# Substitutions in a minibinder against a class I SAM-dependent methyltransferase

The target is a class I SAM-dependent methyltransferase from Actinomycetes, possibly a single domain of it.

Target sequence: DFSPVATERARRLAAARSVGLEAVVADVVSWAPSERSFDLVLVAYLHLPAEDMSAVLARAADALCPGGVLLVIGHDVTNLSEGVGGPQDPEILHSPDRVSGALPGLVVERAERVLRPVVVDGIPRDAVDTLVRAVRP

Starting minibinder: NEKDQEFDVKVKNEGITVLVRFQVDPDGKSIVLEVTLRDKKNEVLRVLVIFNPLDPDNIPEQVKKMIKLVMKALDGDYDNLTFVDFN

Computed backbone of the complex, before any changes:
Amino acid sequence: DFSPVATERARRLAAARSVGLEAVVADVVSWAPSERSFDLVLVAYLHLPAEDMSAVLARAADALCPGGVLLVIGHDVTNLSEGVGGPQDPEILHSPDRVSGALPGLVVERAERVLRPVVVDGIPRDAVDTLVRAVRP
Amino acid sequence: NEKDQEFDVKVKNEGITVLVRFQVDPDGKSIVLEVTLRDKKNEVLRVLVIFNPLDPDNIPEQVKKMIKLVMKALDGDYDNLTFVDFN
């Protein structure tokens, strides 16, 4: 449990998170992140139709500064046959090759399937995720 | 479309101050977190997190899980990222 350091804005936000966070999330938000501005971009369990997914990954890659790291983790297509849970539509699931192919300008350092231990109805099972780590040179 | 809400949460954990600002993605299907980390040397790291808010009634908990995932990724603990339960 963290000990929050109170600033005026942080106190308002902490209160909103307990009650009003859902209402504030409905406000208008701009997606287009500044190019070359982030040291780490994490895309986690985001599953969109292919065109939308490729666009988001390209924008995520564009956001990295030189030396920055993109980490993508999500449900793998083989999770349907070898795993448990997650989306059941193979068209929105990931694979190492498909994610790696959507990262223009990056050097891919890891692109693999990994097992994620879960418990289903009290029974240990494994889910299968795609994990891709890439770096902007 | 220029009206967005920025949420700043300052959290201390073992000498690291985490300031989280988040916005709703224009496509309406994802949450984007801009996380600014200030370590004990006052160095600033900018982190972007994009994820699917599969449970709209549990967004604060999902944001907390994503902050934990960011902290693990920064420590180089990539192999344990799958231990964070956020779906």

All structures and changes in binding described here come from computation, not measurement.

Step 1. The binder receives E2K, D4T and V20L. E2 grazes target V28, D4 grazes target V28 and V29, and V20 has no lasting contact. Predicted affinity is essentially unchanged, so the starting sequence remains the working design. The binder sits differently, with T4 against target V24 and making a backbone hydrogen bond to target A23, for no apparent net gain.

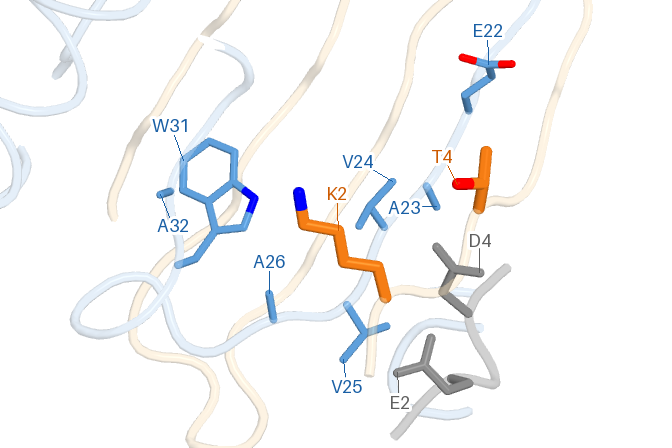
D4T and E2K near target A23, V24 and V25, with the old binder overlaid on the new pose; close-ups show old side chains in gray, new ones in orange and target residues in blue. These views use one predicted model apiece and draw its polar contacts as dashes; the discussion ignores those that don't recur across predictions.

Step 2. The substitutions are V24N, V63H, K64Q and L74E. Binder L74 rests on target L40, V24 brushes target V29, and the other two make no regular contact. The variant is expected to be a much weaker binder and is dropped. It cannot be placed reliably on the target. A charge facing L40 is a plausible cause, as is replacing two valines with polar residues.

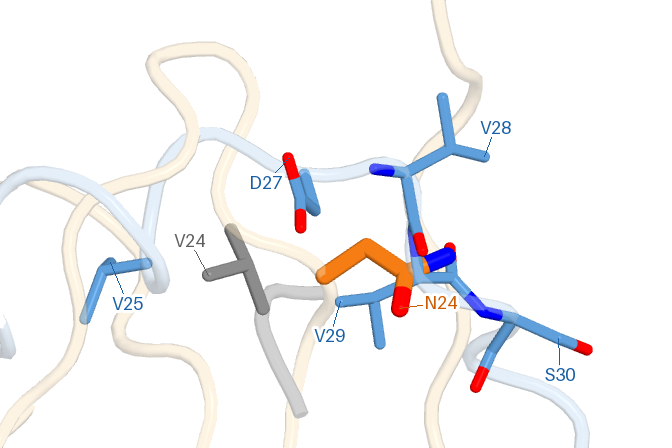
V24N near target V25, V28 and V29, with the variant overlaid on the earlier pose.

Step 3. Next come K10E, L48M, F51Y and N52V. In the binder's fourth strand, L48 fits against target P33, F38 and V41, and F51 against target A44. N52, just beyond, meets target L46, while K10 has no partner. Predicted affinity is far lower, and the set is discarded. No dependable pose emerges, perhaps because three interface residues change at once.

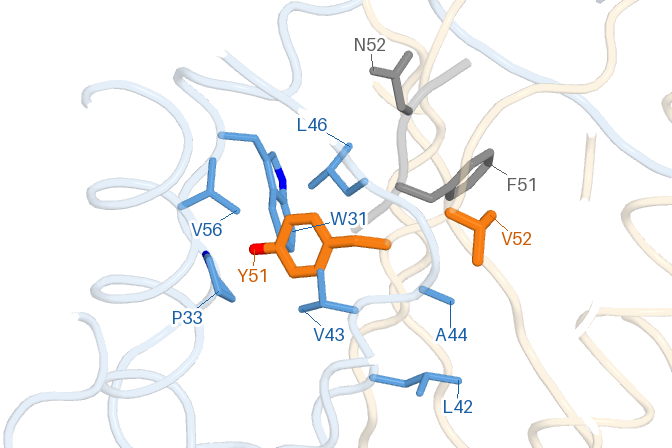
F51Y and N52V near target V43, A44 and L46.

Step 4. L48M is now paired with N13Y and Y78F. Binder L48 has the contacts just described, Y78 lies against target L71 and R133, and N13 is off the interface. The combination is predicted to impair binding and is not kept. M48 retains leucine's partners and adds target W31, while F78 trades target R133 for L40 and V69. Methionine's flexibility or the missing tyrosine hydroxyl could be the cost.

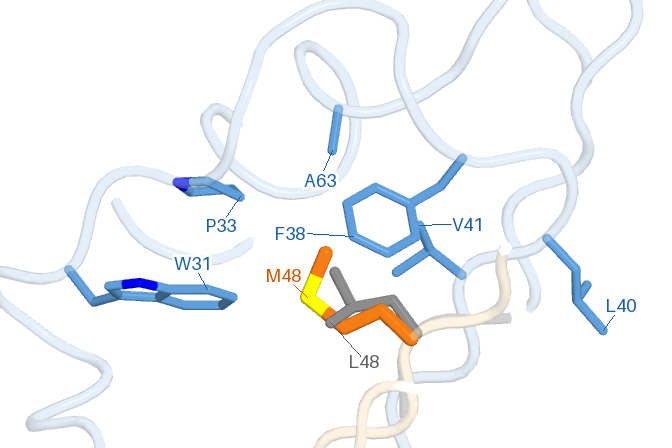
L48M among target W31, P33, F38 and V41.

Step 5. N13F and P26I replace two binder residues with no consistent target contact. They are expected to reduce affinity, so the working design stands. Neither new side chain engages the target, though the binder moves and its L81 leaves target L71. Removing a loop proline may loosen the fold, but the contacts give no direct explanation.

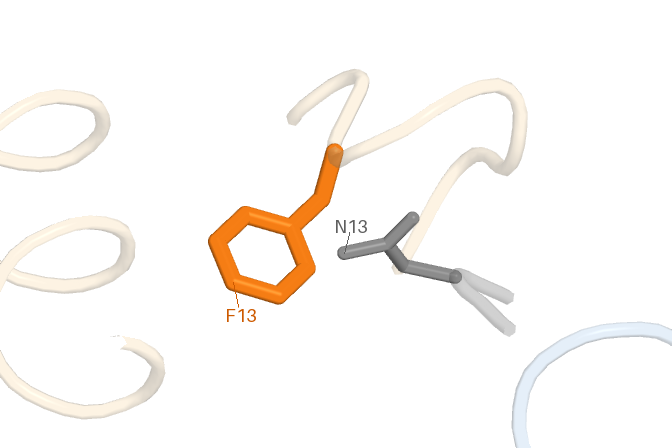
N13F, with the old binder overlaid on the new pose and no target residue close enough to draw.

Step 6. The substitutions are N1S and L45K. Binder N1 is free of the target, and L45, in the fourth strand, leans on target D39. Predicted affinity is higher, and this becomes the working design. The binder repositions, with K45 still against D39 and S1 unengaged. Lysine probably suits an acidic neighbor better than leucine does, although no salt bridge appears and the substitutions are not tested separately.

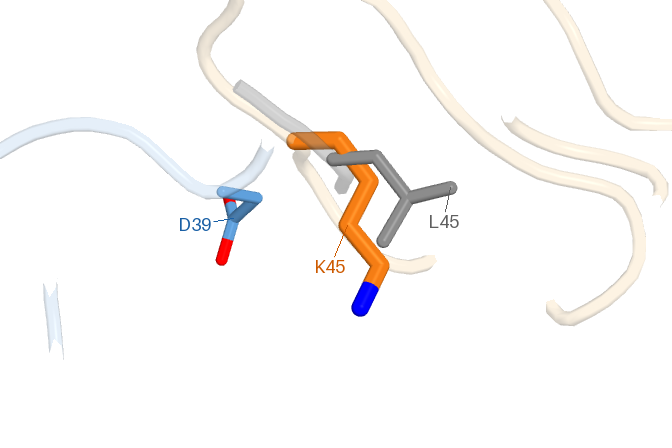
L45K beside target D39.

Step 7. R21W and F22Y alter the second strand. Binder R21 contacts target E22 and makes a backbone hydrogen bond to target A23, which F22 also touches. The result is expected to be a weaker binder and is set aside. W21 loses both interactions and meets target A6 instead, while Y22 disengages. The larger side chains may disrupt this strand's pairing with the target.

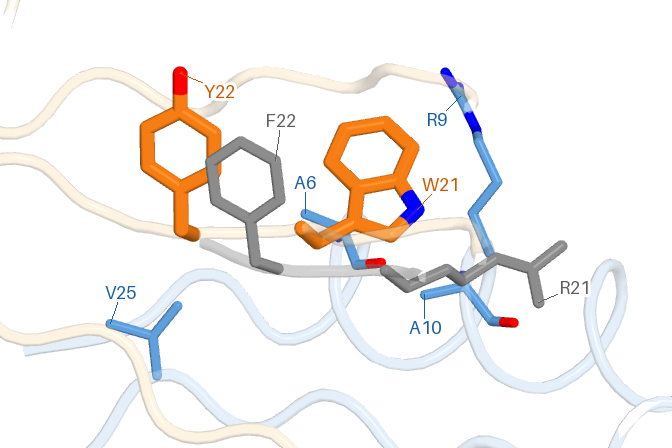
R21W and F22Y near target A6, R9, A10 and V25, with the old binder overlaid on the new pose.

Step 8. E34M, K45Y and L48A are made together. Binder E34 lies on target F38, K45 on target D39, and L48 among target P33, F38 and V41. They are predicted to impair binding severely and are not retained. M34 adds target V24, Y45 stays by D39, and A48 keeps its backbone bonds but swaps P33 for W31. Alanine probably underfills this hydrophobic site, and tyrosine gives up the positive charge beside D39.

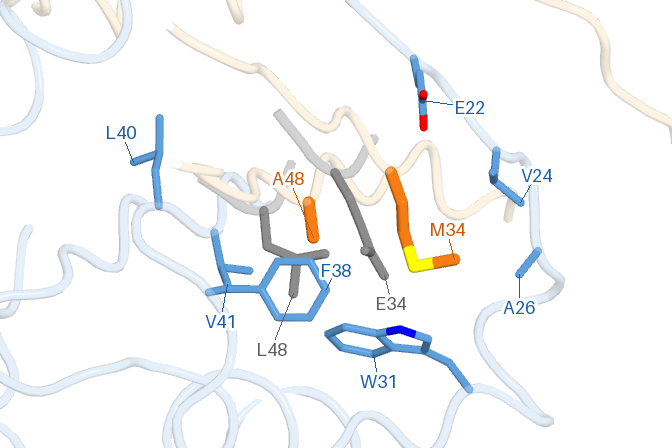
L48A and E34M near target V24, W31, F38 and V41.

Step 9. Q23T and V24I change binder residues that only skim target V25 and, for Q23, target A23. Predicted affinity holds about level, and the working design stays. T23 gains a backbone hydrogen bond to V25, and I24 presses more fully against it. These gains may be offset as the binder shifts, bringing its E34 close to the like charge of target E22.

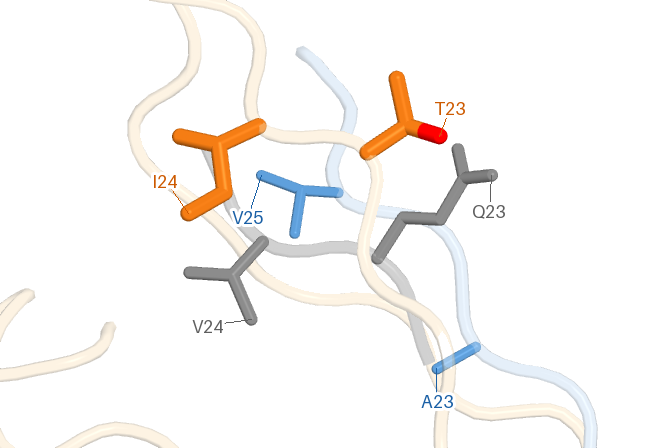
Q23T and V24I beside target A23 and V25.

Step 10. D8S and D85S remove two negative charges. Binder D8 has no partner, and D85 makes glancing contact with target R116. No real effect on affinity is expected, and neither is adopted. Both serines stay off the target, suggesting that these aspartates contribute little.

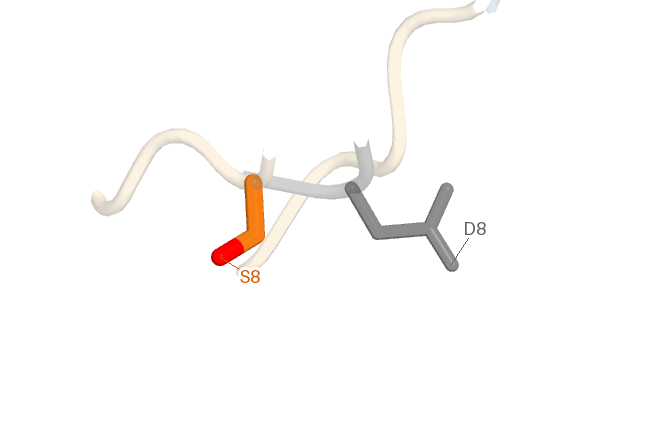
D8S, with the old binder overlaid on the new pose and no target residue within drawing range.

Step 11. The binder receives R38K, F51L and K64D. Of the three old residues, only F51 has a regular contact, with target A44. Predicted affinity is lower, and the variant is dropped. L51 merely brushes target A44 and L46, and binder M66 also loses A44. The phenyl ring may cover this small residue better, though the charge reversal at 64 could matter too.

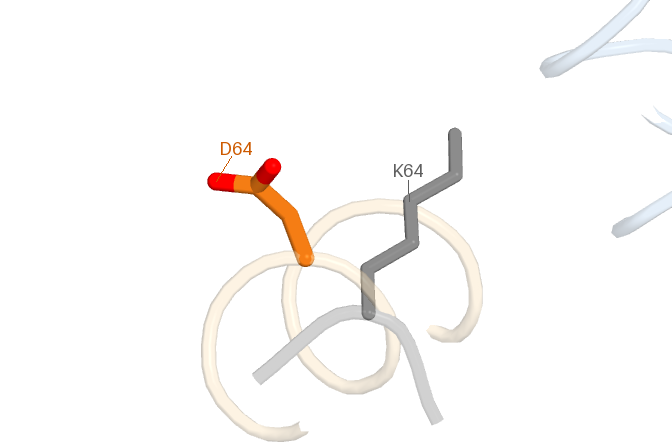
K64D, with the old binder overlaid on the new pose and no target residue near enough to show.

Step 12. The substitutions are L19I, L33F, R38K and V49I. Binder L19 makes a backbone hydrogen bond to target L21, L33 grazes target A23, V49 sits on target L42, and R38 is unengaged. The set is expected to reduce affinity and is not kept. F33 meets A23 more fully and I49 keeps L42, but I19 loses the hydrogen bond. Binder Y78 also leaves target L71, and D79 loses its salt bridge to target R110. The added bulk may displace these contacts.

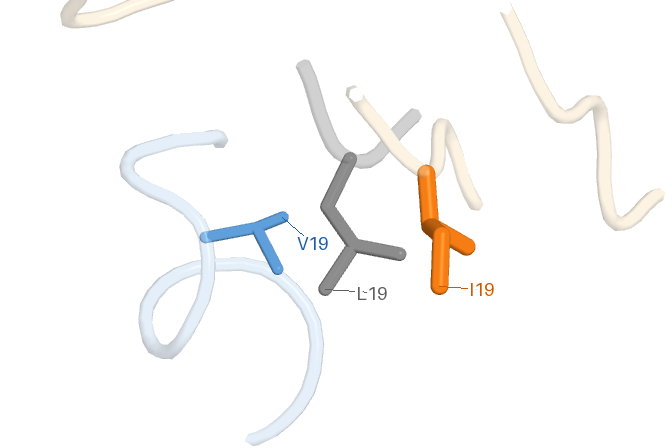
L19I beside target V19, with the old binder overlaid on the new pose.

Step 13. R21F, D25E, R46Y and E61D follow. Binder R21 engages target E22 and A23, and R46 lies on target F38 while hydrogen bonding through its backbone to target D39 and L40. D25 skims target V25, and E61 has no partner. A weaker binder is expected, so the working design stands. Y46 preserves arginine's contacts, whereas F21 loses E22 and the backbone bond to A23, as tryptophan did. That makes position 21 the likelier cause.

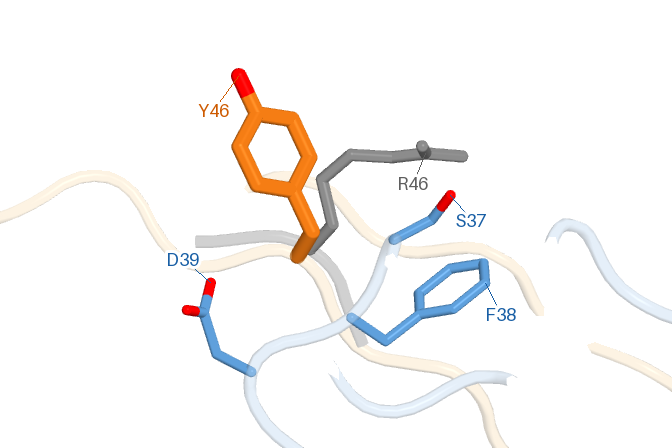
R46Y beside target S37, F38 and D39.

Step 14. D25E is now combined with V18S. Binder V18 and D25 lightly touch target S18 and V25, respectively. Predicted affinity is much the same, and neither is carried forward. S18 remains marginal, while E25 settles against V25. This tolerance suggests that D25E was not the main problem in step 13.

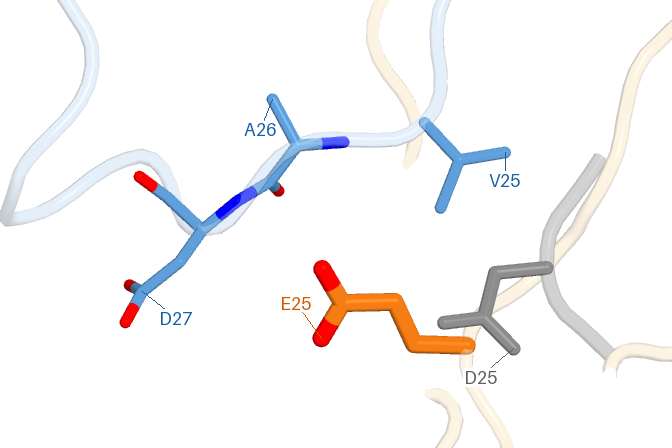
D25E near target V25, A26 and D27.

Step 15. The substitutions are S30T, N42G, L69M and V70A. Binder S30 contacts target V28, and N42 has no partner. In the helix, L69 rests on target L42, and V70 brushes target L40 and L42. The set is predicted to improve binding and becomes the working design. T30 reaches target L46 as well as V28, while the other three show unchanged contacts. Threonine's extra methyl group plausibly suits this hydrophobic patch, but its share is not isolated.

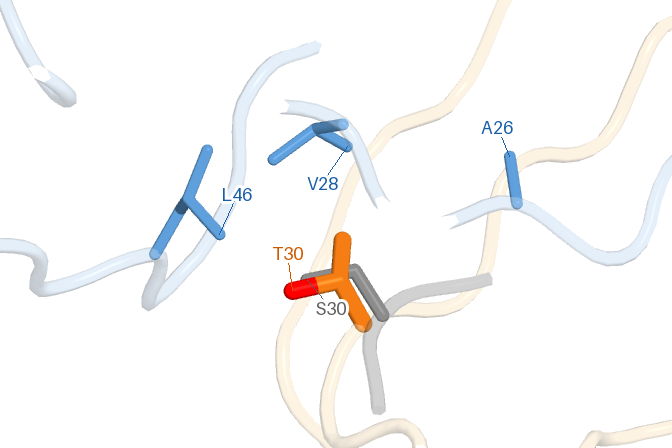
S30T near target A26, V28 and L46.

Step 16. M66Q, A70E, L81I and V84A are introduced. Binder M66 covers target L42 and A44, and L81 meets target L71. A70 grazes target L40 and L42, and V84 grazes target R116. Predicted affinity is much lower, and the variant is discarded. Q66 now hydrogen bonds to target R110 and E70 forms a salt bridge with target R133, but binder M69, A73, Y78 and position 81 all lose hydrophobic contacts. The new polar pairs apparently cannot repay the loss of that surface.

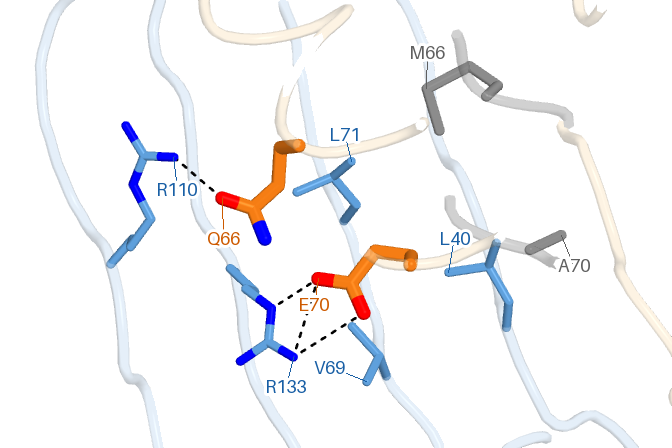
M66Q and A70E near target L40, L71, R110 and R133, with the old binder overlaid on the new pose.

Step 17. The binder receives F22Y, E34Q and N52S. F22 lightly touches target A23, E34 lies on target F38, and N52 on target L46. These are expected to reduce affinity sharply and are not kept. Y22 again disengages, Q34 only skims F38, and S52 loses L46. Binder R46 also loses F38 and a backbone bond to target D39, suggesting that the main strand pairing frays.

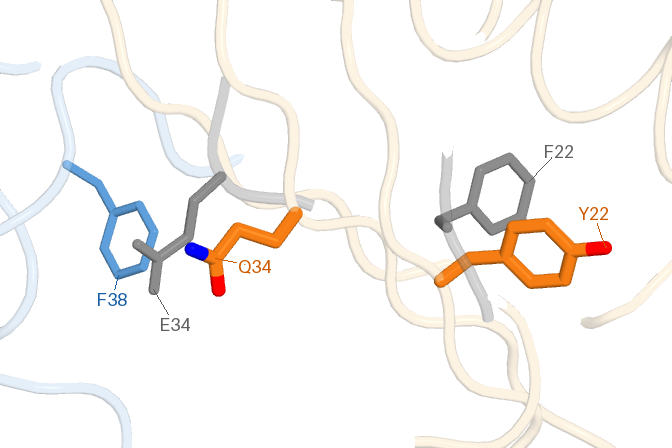
E34Q and F22Y, with target F38 drawn and the old binder overlaid on the new pose.

Step 18. The substitutions are S1Y, I16Q, T30M and N52T. Binder T30 spans target V28 and L46, N52 also meets L46, and the other two are off the interface. The variant is expected to be a far weaker binder and is dropped. In a different pose, M30 keeps only L46, while T52 leaves it and hydrogen bonds to the backbone of target A44. Threonine at 30 and asparagine at 52 may fit this patch better.

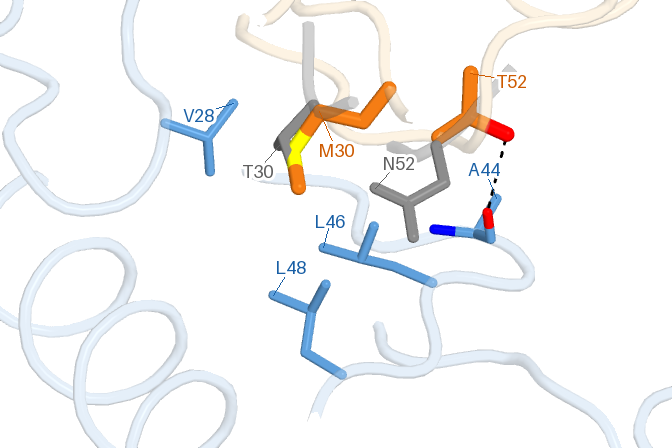
T30M and N52T near target V28, A44 and L46, with the old binder overlaid on the new pose.

Step 19. I50L, G76E and F83K are made together. Binder I50 forms backbone hydrogen bonds to target L42 and A44, while G76 and F83 have no regular contact. They are expected to enhance affinity and enter the working design. L50 keeps both bonds and reaches target L46, E76 forms a salt bridge with target R133, and K83 stays free. Binder Y78, L81 and T82 gain target R110, I73 and R116, respectively. Unlike in step 16, the salt bridge comes from a loop and spares the hydrophobic face, which may explain the difference.

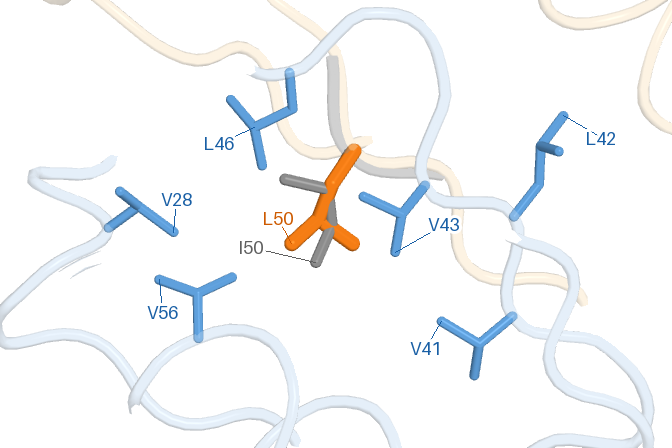
I50L among target L42, V43, L46 and V56.

The best design overall carries N1S, S30T, N42G, L45K, I50L, L69M, V70A, G76E and F83K. Its interface is modelled with confidence, and its predicted affinity is far higher than that of the starting design.

Final sequence: SEKDQEFDVKVKNEGITVLVRFQVDPDGKTIVLEVTLRDKKGEVKRVLVLFNPLDPDNIPEQVKKMIKMAMKALDEDYDNLTKVDFN

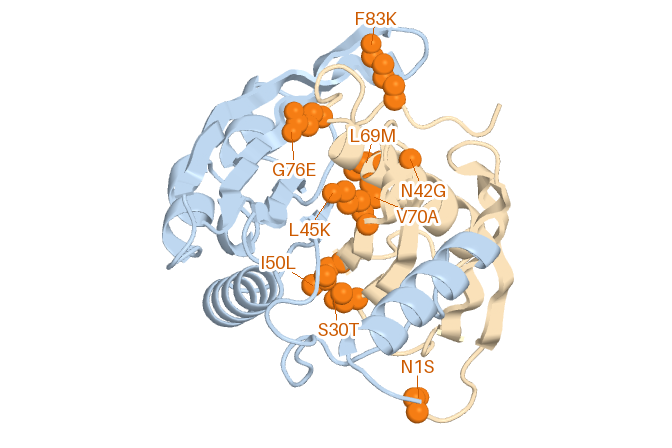
The final complex, with the target in pale blue, the binder in pale orange and side chains that differ from the start as orange spheres.

For this target, the predictions favor a binder strand, residues 46 to 50, paired through its backbone with target D39, L40, L42 and A44. Its side chains should complement a largely hydrophobic surface: leucine at 48 for target W31, P33, F38 and V41, leucine at 50 for target L46, and phenylalanine at 51 for target A44. Binder T30 and N52 also cover L46, while E34 and R46 lie on F38. The helix should present a nonpolar face, with M66, M69, A73 and L74 over target A44, L42 and L40.

Charge is favored at the margins, with binder K45 beside target D39 and E76 paired with target R133. Nearby, binder Y78 and L81 cover target L71. The predictions argue against polar residues on the helix's contact face, aromatics at binder position 21, tyrosine at 22, and replacing L48, F51 or N52. Because substitutions were always made in groups, each of these preferences is an inference.